Side-chain requirements for a nanobody against a DUF1902 domain

The site considered here, on a DUF1902 domain-containing protein from Sphingomonadaceae, poses a mixed chemical problem. Acidic and aromatic side chains lie together on its strands, an adjoining loop exposes backbone groups, and a helical region combines leucines with charges of both signs. A binder must cover the nonpolar parts while compensating the polar ones for the water it displaces. All structures and outcomes below are computed predictions, with no laboratory measurement behind them.

Target sequence: MAEWTVRADYDPDSKSWYVFDSDVPGLSTGADSLEELEAKLPGMIVELLALNEHLFDDNSRINGPHSFRLVAHHEAFRAIAA

Starting nanobody (VHH): QVQLVESGGGLVQAGGSLRLSCAASGRTSSVGAFGWFRQAQGKEREFVATIYVLSGRTYYTNSVKGRFTISRDDATNTVYLQMNSLKPEDTAIYYCAAADRDSDSGGLLERGYDYWGQGTQVTVSS

This is the structural model for those sequences.
């Protein structure tokens, strides 16, 4: 089973989560919540792998059943009054 | 809006090298990925290379792996494509493209890119 990693961060300006890194070639997307992002990823991953299979030397990773790991990153820095 | 301007194209003999540049300006802080595409005469535009802005991860089409290198200078918002060991089949108009980090894109497909440059011609003579 091929496992894919999707790394997301929060953009406070747009108030949404976006993918900033993935080993799924070309994956770039965002959503208003992590739940929405997780829900949209399976379809996008399958579509991208199918549409991009001609770009791989070895199709063994892209032909098998797939799974993905969504890793959410978020940091907040706030001052605490003394 | 992001504006992209390519440069560095030209005529080169087979086996030679060229370095393409793509200067990005405007609201570049929203860009999550840059890519290079190319279009040979009579063909559809095809993916060449992409780089993720934050991670630096890169992807290449198979025909250029080991010969082309995409890179980005964060200080100047400039993306490069170093093209080595050029072949006549590399002849094409080369386009720089950028994808917003918030939009859905398949960064290896042209429909996944939101902004495009005007293109620069690369001609490789045999």
């Amino acid at each position: 089973m091929a496992e894919w990693t999707v790394r997301a961060d929060y953009d406070p300006d747009s108030k949404s989560w976006y993918v900033f890194d993935s080993d799924v070639p070309g994956l770039s997307t965002g959503a208003d919540s992590l739940e929405e992002l997780e829900a949209k990823l399976p379809g996008m991953i399958v579509e991208l792998l199918a549409l991009n299979e001609h770009l791989f030397d070895d199709n063994s990773r892209i032909n098998g059943p797939h799974s993905f790991r969504l890793v959410a990153h978020h940091e907040a820095f706030r001052a605490i009054a003394a | 809006q992001v504006q992209l301007v390519e440069s560095g194209g030209g005529l080169v003999q087979a086996g030679g090298s060229l370095r393409l540049s793509c200067a990005a300006s405007g609201r570049t802080s929203s860009v999550g990925a840059f890519g290079w595409f190319r279009q040979a005469q009579g063909k559809e535009r095809e993916f060449v290379a992409t780089i993720y802005v934050l991670s630096g991860r890169t992807y290449y089409t198979n025909s250029v792996k080991g010969r082309f290198t995409i890179s980005r200078d964060d200080a100047t918002n400039t993306v490069y494509l170093q093209m080595n060991s050029l072949k006549p089949e590399d002849t094409a108009i080369y386009y720089c493209a950028a994808a917003d980090r918030d939009s859905d894109s398949g960064g290896l497909l042209e429909r996944g890119y939101d902004y495009w440059g005007q293109g620069t011609q690369v001609t490789v003579s045999s």

Residues are numbered sequentially along each chain, not by an antibody scheme. In the starting model, the binder's CDR2 lies against the target's strand residues from Tyr18 to Ser22, while CDR3 reaches from the target's Asp11 across the loop around Ser28 to the helical region. Substitutions are always in the binder. Each mutant is compared with the baseline, the best design up to that point.

1. If S105G is engineered into CDR3, the target is predicted to find the binder an essentially unchanged partner. The binder's Ser105 makes a backbone-to-backbone hydrogen bond with the target's Ser28, along with further hydrogen bonds to that residue. Glycine keeps only the backbone pairing, which suggests that the serine hydroxyl adds little, perhaps because water satisfies it about as well. The starting design remains the baseline.

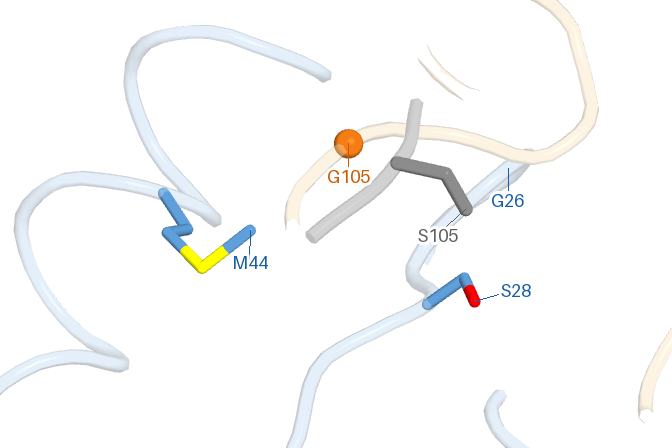
S105G beside the target's Gly26, Ser28 and Met44, with the old side chain in gray, the new one in orange and target residues in blue. Throughout, dashed lines are the polar contacts of just the one model drawn; the text goes by what most predictions agree on, which may be fewer bonds.

2. For predicted binding to the target, S103P in CDR3 is detrimental. The binder's Ser103 only grazes the target's Ser28 and Thr29, and the mutant yields no reliable model of the complex, so its contacts cannot explain the result. Proline removes an amide hydrogen and restricts the backbone, and it may disturb the loop that presents neighboring residues. Ser103 is retained.

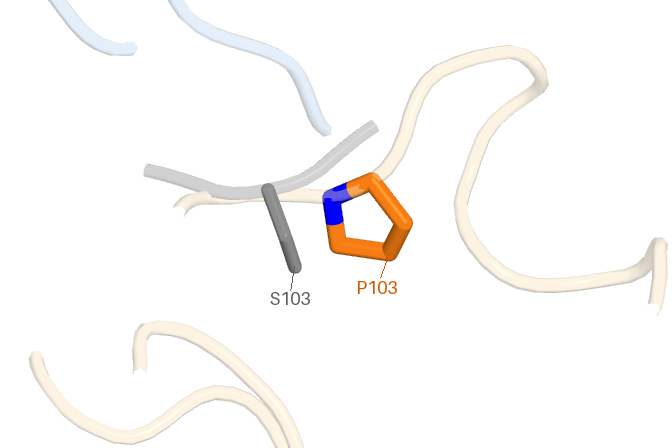
The S103P site, with no target residue near enough to be drawn.

3. Mutant D104I, also in CDR3, is annotated as affinity-lowering in the prediction. The binder's Asp104 forms a salt bridge with the target's Lys40, hydrogen-bonds to Thr29 and rests against Met44. Isoleucine might suit the methionine, but its side chain can make neither polar interaction. That loss is a plausible cause, although the mutant cannot be placed on the target with confidence. The baseline keeps its aspartate.

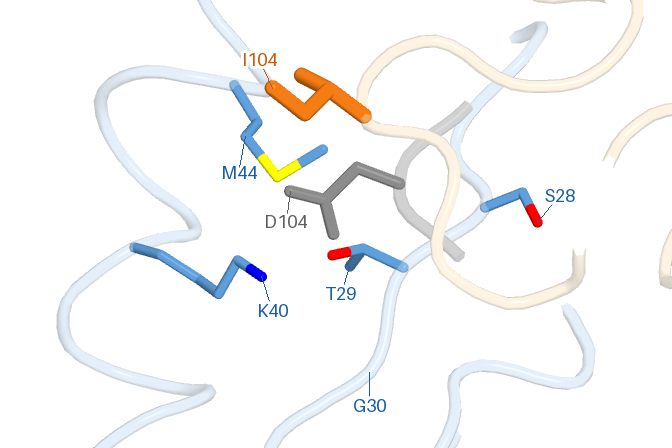
D104I with the target's Ser28, Thr29, Gly30, Lys40 and Met44.

4. With L54R in CDR2, the modelled hold of the binder on the target tightens. The binder's Leu54 lies against the target's Tyr18 and Phe20. Arginine preserves the contact with Phe20, hydrogen-bonds to Tyr18 and extends to a salt bridge with Asp9. It appears to suit a surface where an aromatic ring adjoins an acid, since its aliphatic stem can cover the ring while its charged tip meets the carboxylate. This mutant becomes the baseline.

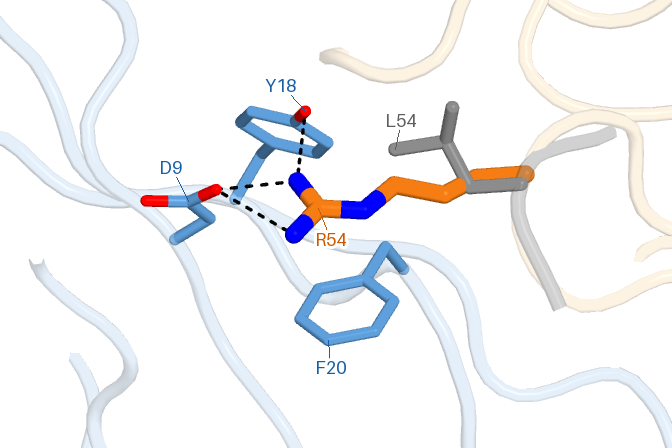
L54R with the target's Asp9, Tyr18 and Phe20.

5. The effect of R101K, in CDR3, is to raise the predicted affinity. Arginine and lysine both form a salt bridge with the target's Asp11 and lie against Tyr18, and elsewhere the binder's Arg54 loses its hydrogen bond to Tyr18. These contacts do not account for the gain, though the slimmer lysine may fit more easily. Lys101 is carried forward alongside Arg54.

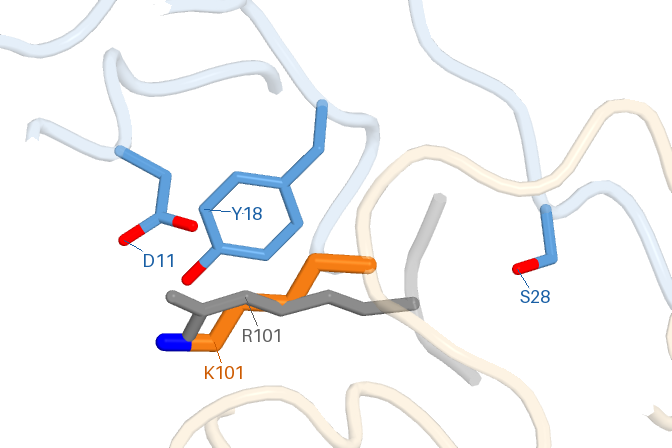
R101K with the target's Asp11, Tyr18 and Ser28.

6. If L108F is introduced into CDR3, the baseline is expected to remain the better binder. Leucine and phenylalanine touch the same target residues, Pro25, Gly26, Asn52 and Leu55, where the loop meets the helical region. The binder's Ser105 even gains some contact with the target's Ser28. The contacts therefore leave the decline unexplained, but a broad, rigid ring may fit this junction less closely than a branched chain. Leu108 stays.

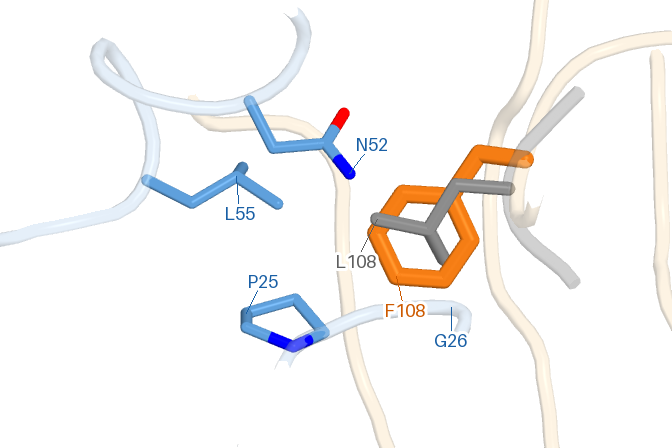
L108F with the target's Pro25, Gly26, Asn52 and Leu55.

7. If K101E is built into CDR3, the target is predicted to find the binder a far looser partner. Glutamate still lies against the target's Tyr18, but the salt bridge with Asp11 gives way to two negative charges at close range. The binder's Arg54 recovers its hydrogen bond to Tyr18, evidently without compensating. Since arginine and lysine both pair with Asp11, the sign of the charge is probably the main requirement at position 101. The baseline is unchanged.

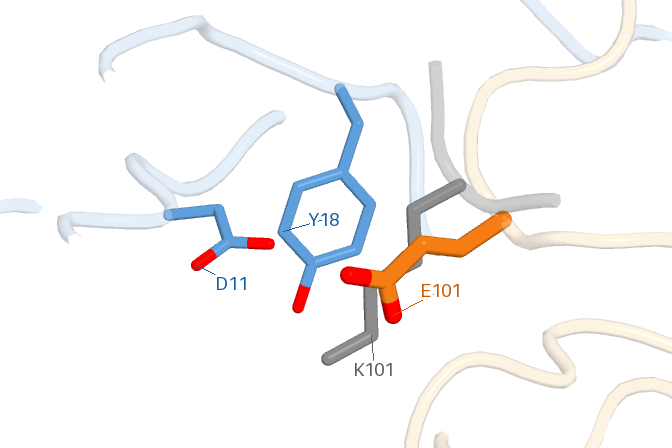
K101E with the target's Asp11 and Tyr18.

8. For binding to the target, L109G in CDR3 is computed to be detrimental. The binder's Leu109 rests on the target's helical Leu51, whereas glycine makes no lasting contact. The likely cost is the exposure of a hydrophobic surface that the two leucines had shielded, possibly compounded by a more flexible loop. Leucine is kept.

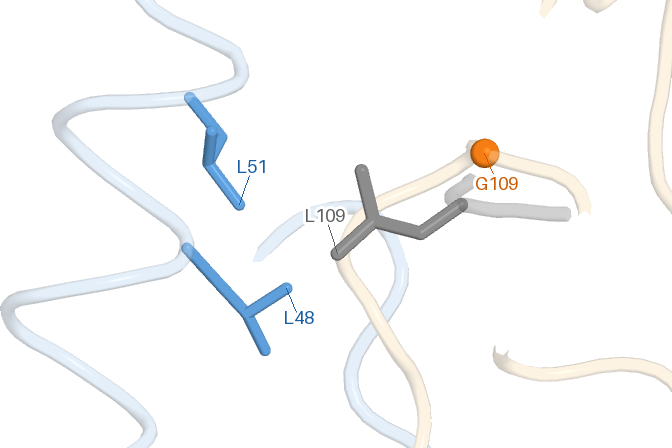
L109G with the target's Leu48 and Leu51.

9. Mutant S55Q+R111Y, altered in CDR2 and CDR3 respectively, is predicted to be affinity-lowering. The binder's Ser55 hydrogen-bonds to the target's Asp21, while glutamine touches Phe20 and Asp21 without that bond. The binder's Arg111 forms a salt bridge with the target's Glu47, while tyrosine makes no persistent contact. A contact gained between the binder's framework Phe47 and the target's Leu55 does not rescue the mutant. Each substitution deprives a target carboxylate of a partner, so either or both could be responsible, and neither is adopted.

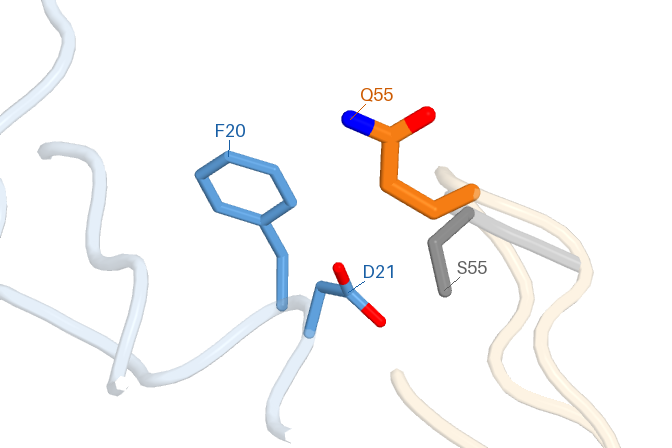
The S55Q substitution with the target's Phe20 and Asp21.

10. With L108P in CDR3, the binder's predicted hold on the target loosens. Proline still reaches the target's Asn52 and Leu55 but gives up Pro25 and Gly26, although the binder's Tyr52 gains contact with the target's Leu27. The short ring seems unable to span both the loop and the helical region, and it also constrains the backbone. Together with L108F, this suggests that position 108 depends on size and shape as well as hydrophobicity. The baseline stands.

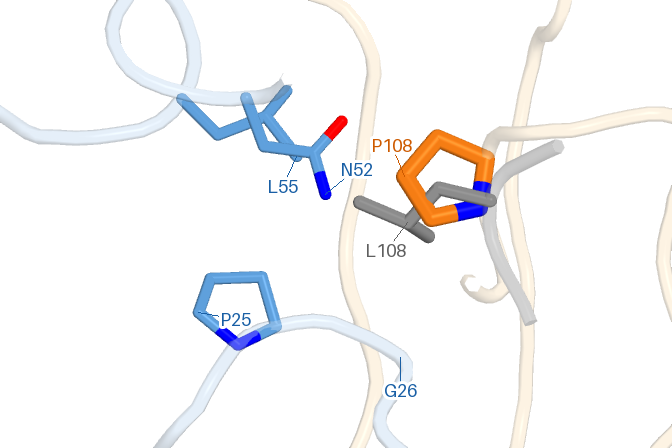
L108P with the target's Pro25, Gly26, Asn52 and Leu55.

11. What R57S does in CDR2 is to lower the computed affinity. The binder's Arg57 forms a salt bridge with the target's Asp21, hydrogen-bonds to the backbone of Ser22, and lies along Ser22 and Asp23. Serine offers only a hydrogen bond to Asp21. Elsewhere, the binder's Tyr52 gains contact with the target's Leu27, and the binder's Ser55 bonds to the backbone of the target's Phe20. These additions apparently cannot replace a long, positive side chain on so acidic a stretch, and Arg57 is retained.

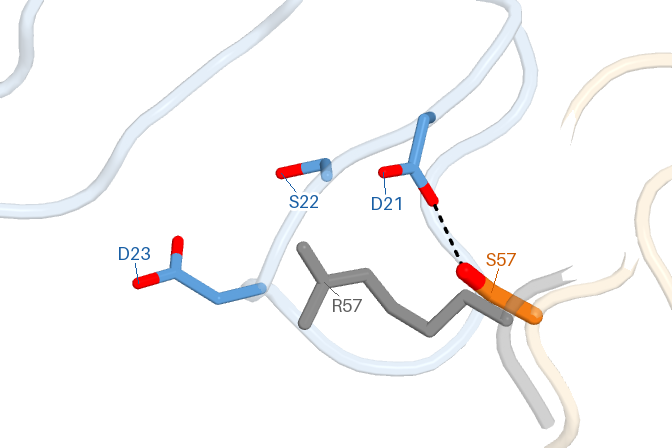
R57S with the target's Asp21, Ser22 and Asp23.

12. If R54N is made in CDR2, the baseline is predicted to be by far the better binder. Asparagine touches the target's Phe20 and hydrogen-bonds to Tyr18, and the binder's Ser55 gains a bond to the backbone of that same Phe20. The salt bridge with the target's Asp9, however, is gone. The earlier benefit of arginine thus seems to come from its charge and reach, more than from bonding to Tyr18. Arg54 remains.

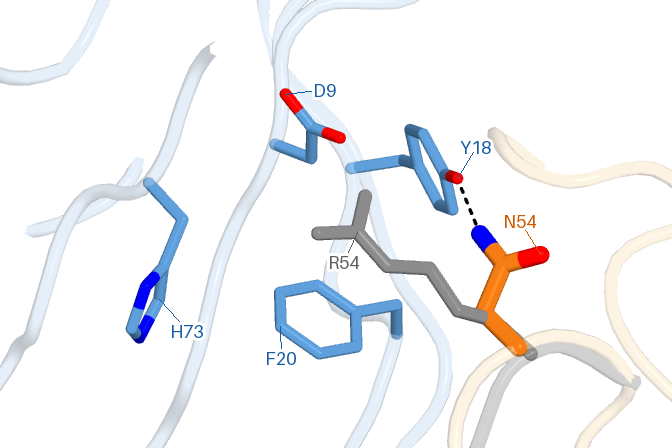
R54N with the target's Asp9, Tyr18, Phe20 and His73.

13. If R57A is engineered into CDR2, the target is expected to find the binder a looser partner. Alanine merely brushes the target's Asp21, giving up arginine's salt bridge and its contacts with Ser22 and Asp23. The binder's Ser55 also loses its hydrogen bond to Asp21, so arginine may help to position its neighbor. Both small replacements, polar and nonpolar, fall short, and the baseline keeps Arg57.

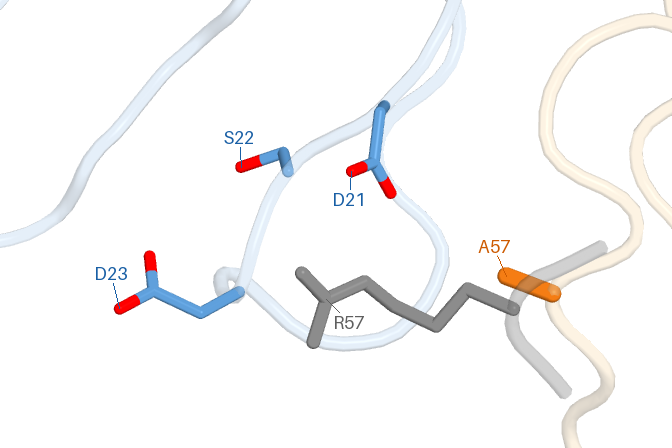
R57A with the target's Asp21, Ser22 and Asp23.

14. For predicted binding to the target, the CDR3 pair A99I+S105G is beneficial. The binder's Ala99 has no regular contact, whereas isoleucine reaches the target's Ser28. Gly105 here loses the backbone bond to Ser28 and only skims Ser28, Thr29 and Met44. The binder's Tyr52 and Tyr59 gain contact with the target's Leu27 and Asp23, respectively, and the binder's Ser55 bonds to the backbone of the target's Phe20, while the binder's Asp104 releases the target's Thr29. S105G alone was neutral on an earlier baseline, which hints that isoleucine usefully fills space, but A99I is not tested alone and the two may cooperate. Both enter the baseline.

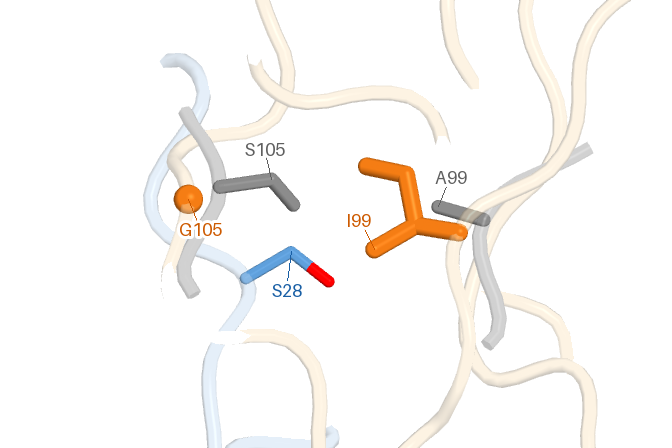
A99I+S105G with the target's Ser28.

15. Mutant R54W, in CDR2, is annotated as strongly affinity-lowering in the model. Despite the aromatic residues nearby, tryptophan finds no stable contact, forfeiting both the target's Phe20 and the salt bridge with Asp9. The binder's Tyr52 shifts from the target's Phe20 and Asp21 toward Gly26. The binder's Ser55 loses its bond to the target's Phe20 backbone, although the binder's Asp104 regains the target's Thr29. The bulky ring seems to unsettle CDR2 as well as removing its pairing with Asp9. Arginine, the only residue tried here that makes this pairing, is kept.

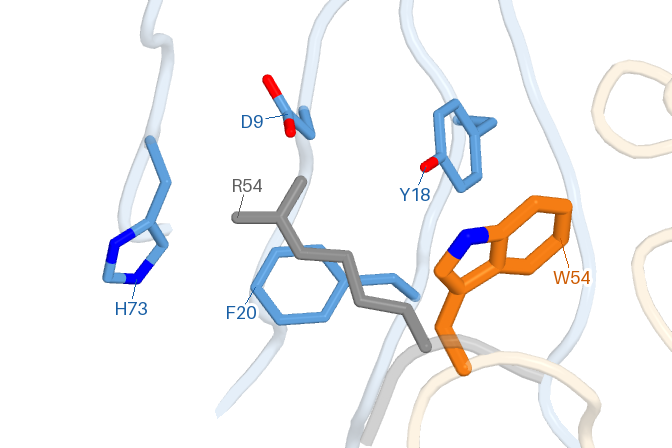
R54W with the target's Asp9, Tyr18, Phe20 and His73.

16. With A33L in CDR1, the computed hold of the binder on the target tightens. Alanine is barely within reach of the target's Ser28, and leucine only grazes Gly26 and Ser28, so direct contact explains little. Elsewhere, the binder's Ser103 backbone gains a hydrogen bond to the target's Ser28, the binder's Asp104 regains the target's Thr29, and the binder's Tyr52 exchanges contact with the target's Leu27 for Gly26. Bonds from the binder's Ser55 and Lys65 to the backbones of the target's Phe20 and Leu55, respectively, are lost. Leucine may act indirectly by bracing the neighboring loops. It is carried forward.

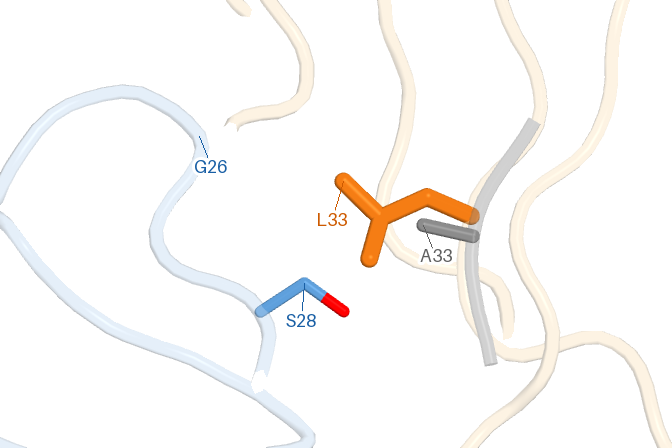
A33L with the target's Gly26 and Ser28.

The best design overall is A33L+L54R+A99I+R101K+S105G. It is predicted to bind far better than the starting nanobody, and its interface is modelled with confidence.

Final sequence: QVQLVESGGGLVQAGGSLRLSCAASGRTSSVGLFGWFRQAQGKEREFVATIYVRSGRTYYTNSVKGRFTISRDDATNTVYLQMNSLKPEDTAIYYCAAIDKDSDGGGLLERGYDYWGQGTQVTVSS

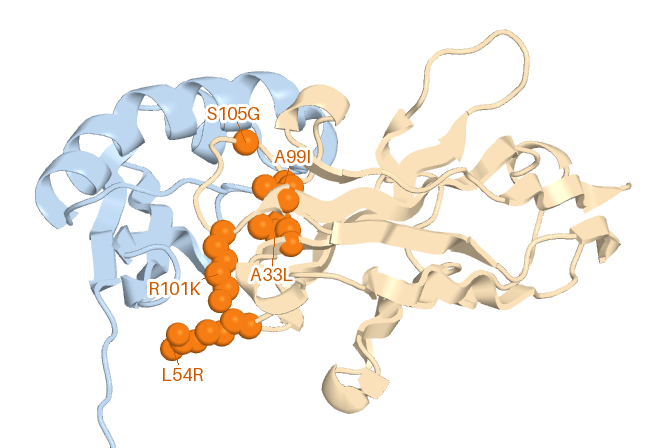
The final complex, with the target in pale blue, the binder in pale orange and the side chains that differ from the start as orange spheres.

Above all, the predictions favor positive side chains facing the target's acidic strands. The binder's Arg54 pairs with the target's Asp9 while covering Phe20. Position 101 pairs with the target's Asp11, preferably through lysine, and the binder's Arg57 serves the target's Asp21. Toward the helical region, the models favor the binder's Asp104 opposite the target's Lys40, and leucines at binder positions 108 and 109 against the target's Pro25, Leu55 and Leu51. The binder's Ser55 and Arg111, which meet the target's Asp21 and Glu47, seem worth preserving, although they are changed only together.

The target's loop is recognized largely through its backbone, which in the final model bonds to the binder's Tyr52, Gly105 and Gly107. Position 105 can accordingly do without a side chain. Larger aliphatic residues are favored at binder position 33 and, together with Gly105, at position 99, possibly as support for the loops. The predictions disfavor a negative charge at 101, a neutral residue at 54, a small one at 57 or 109, isoleucine at 104, proline at 103 or 108, and phenylalanine at 108.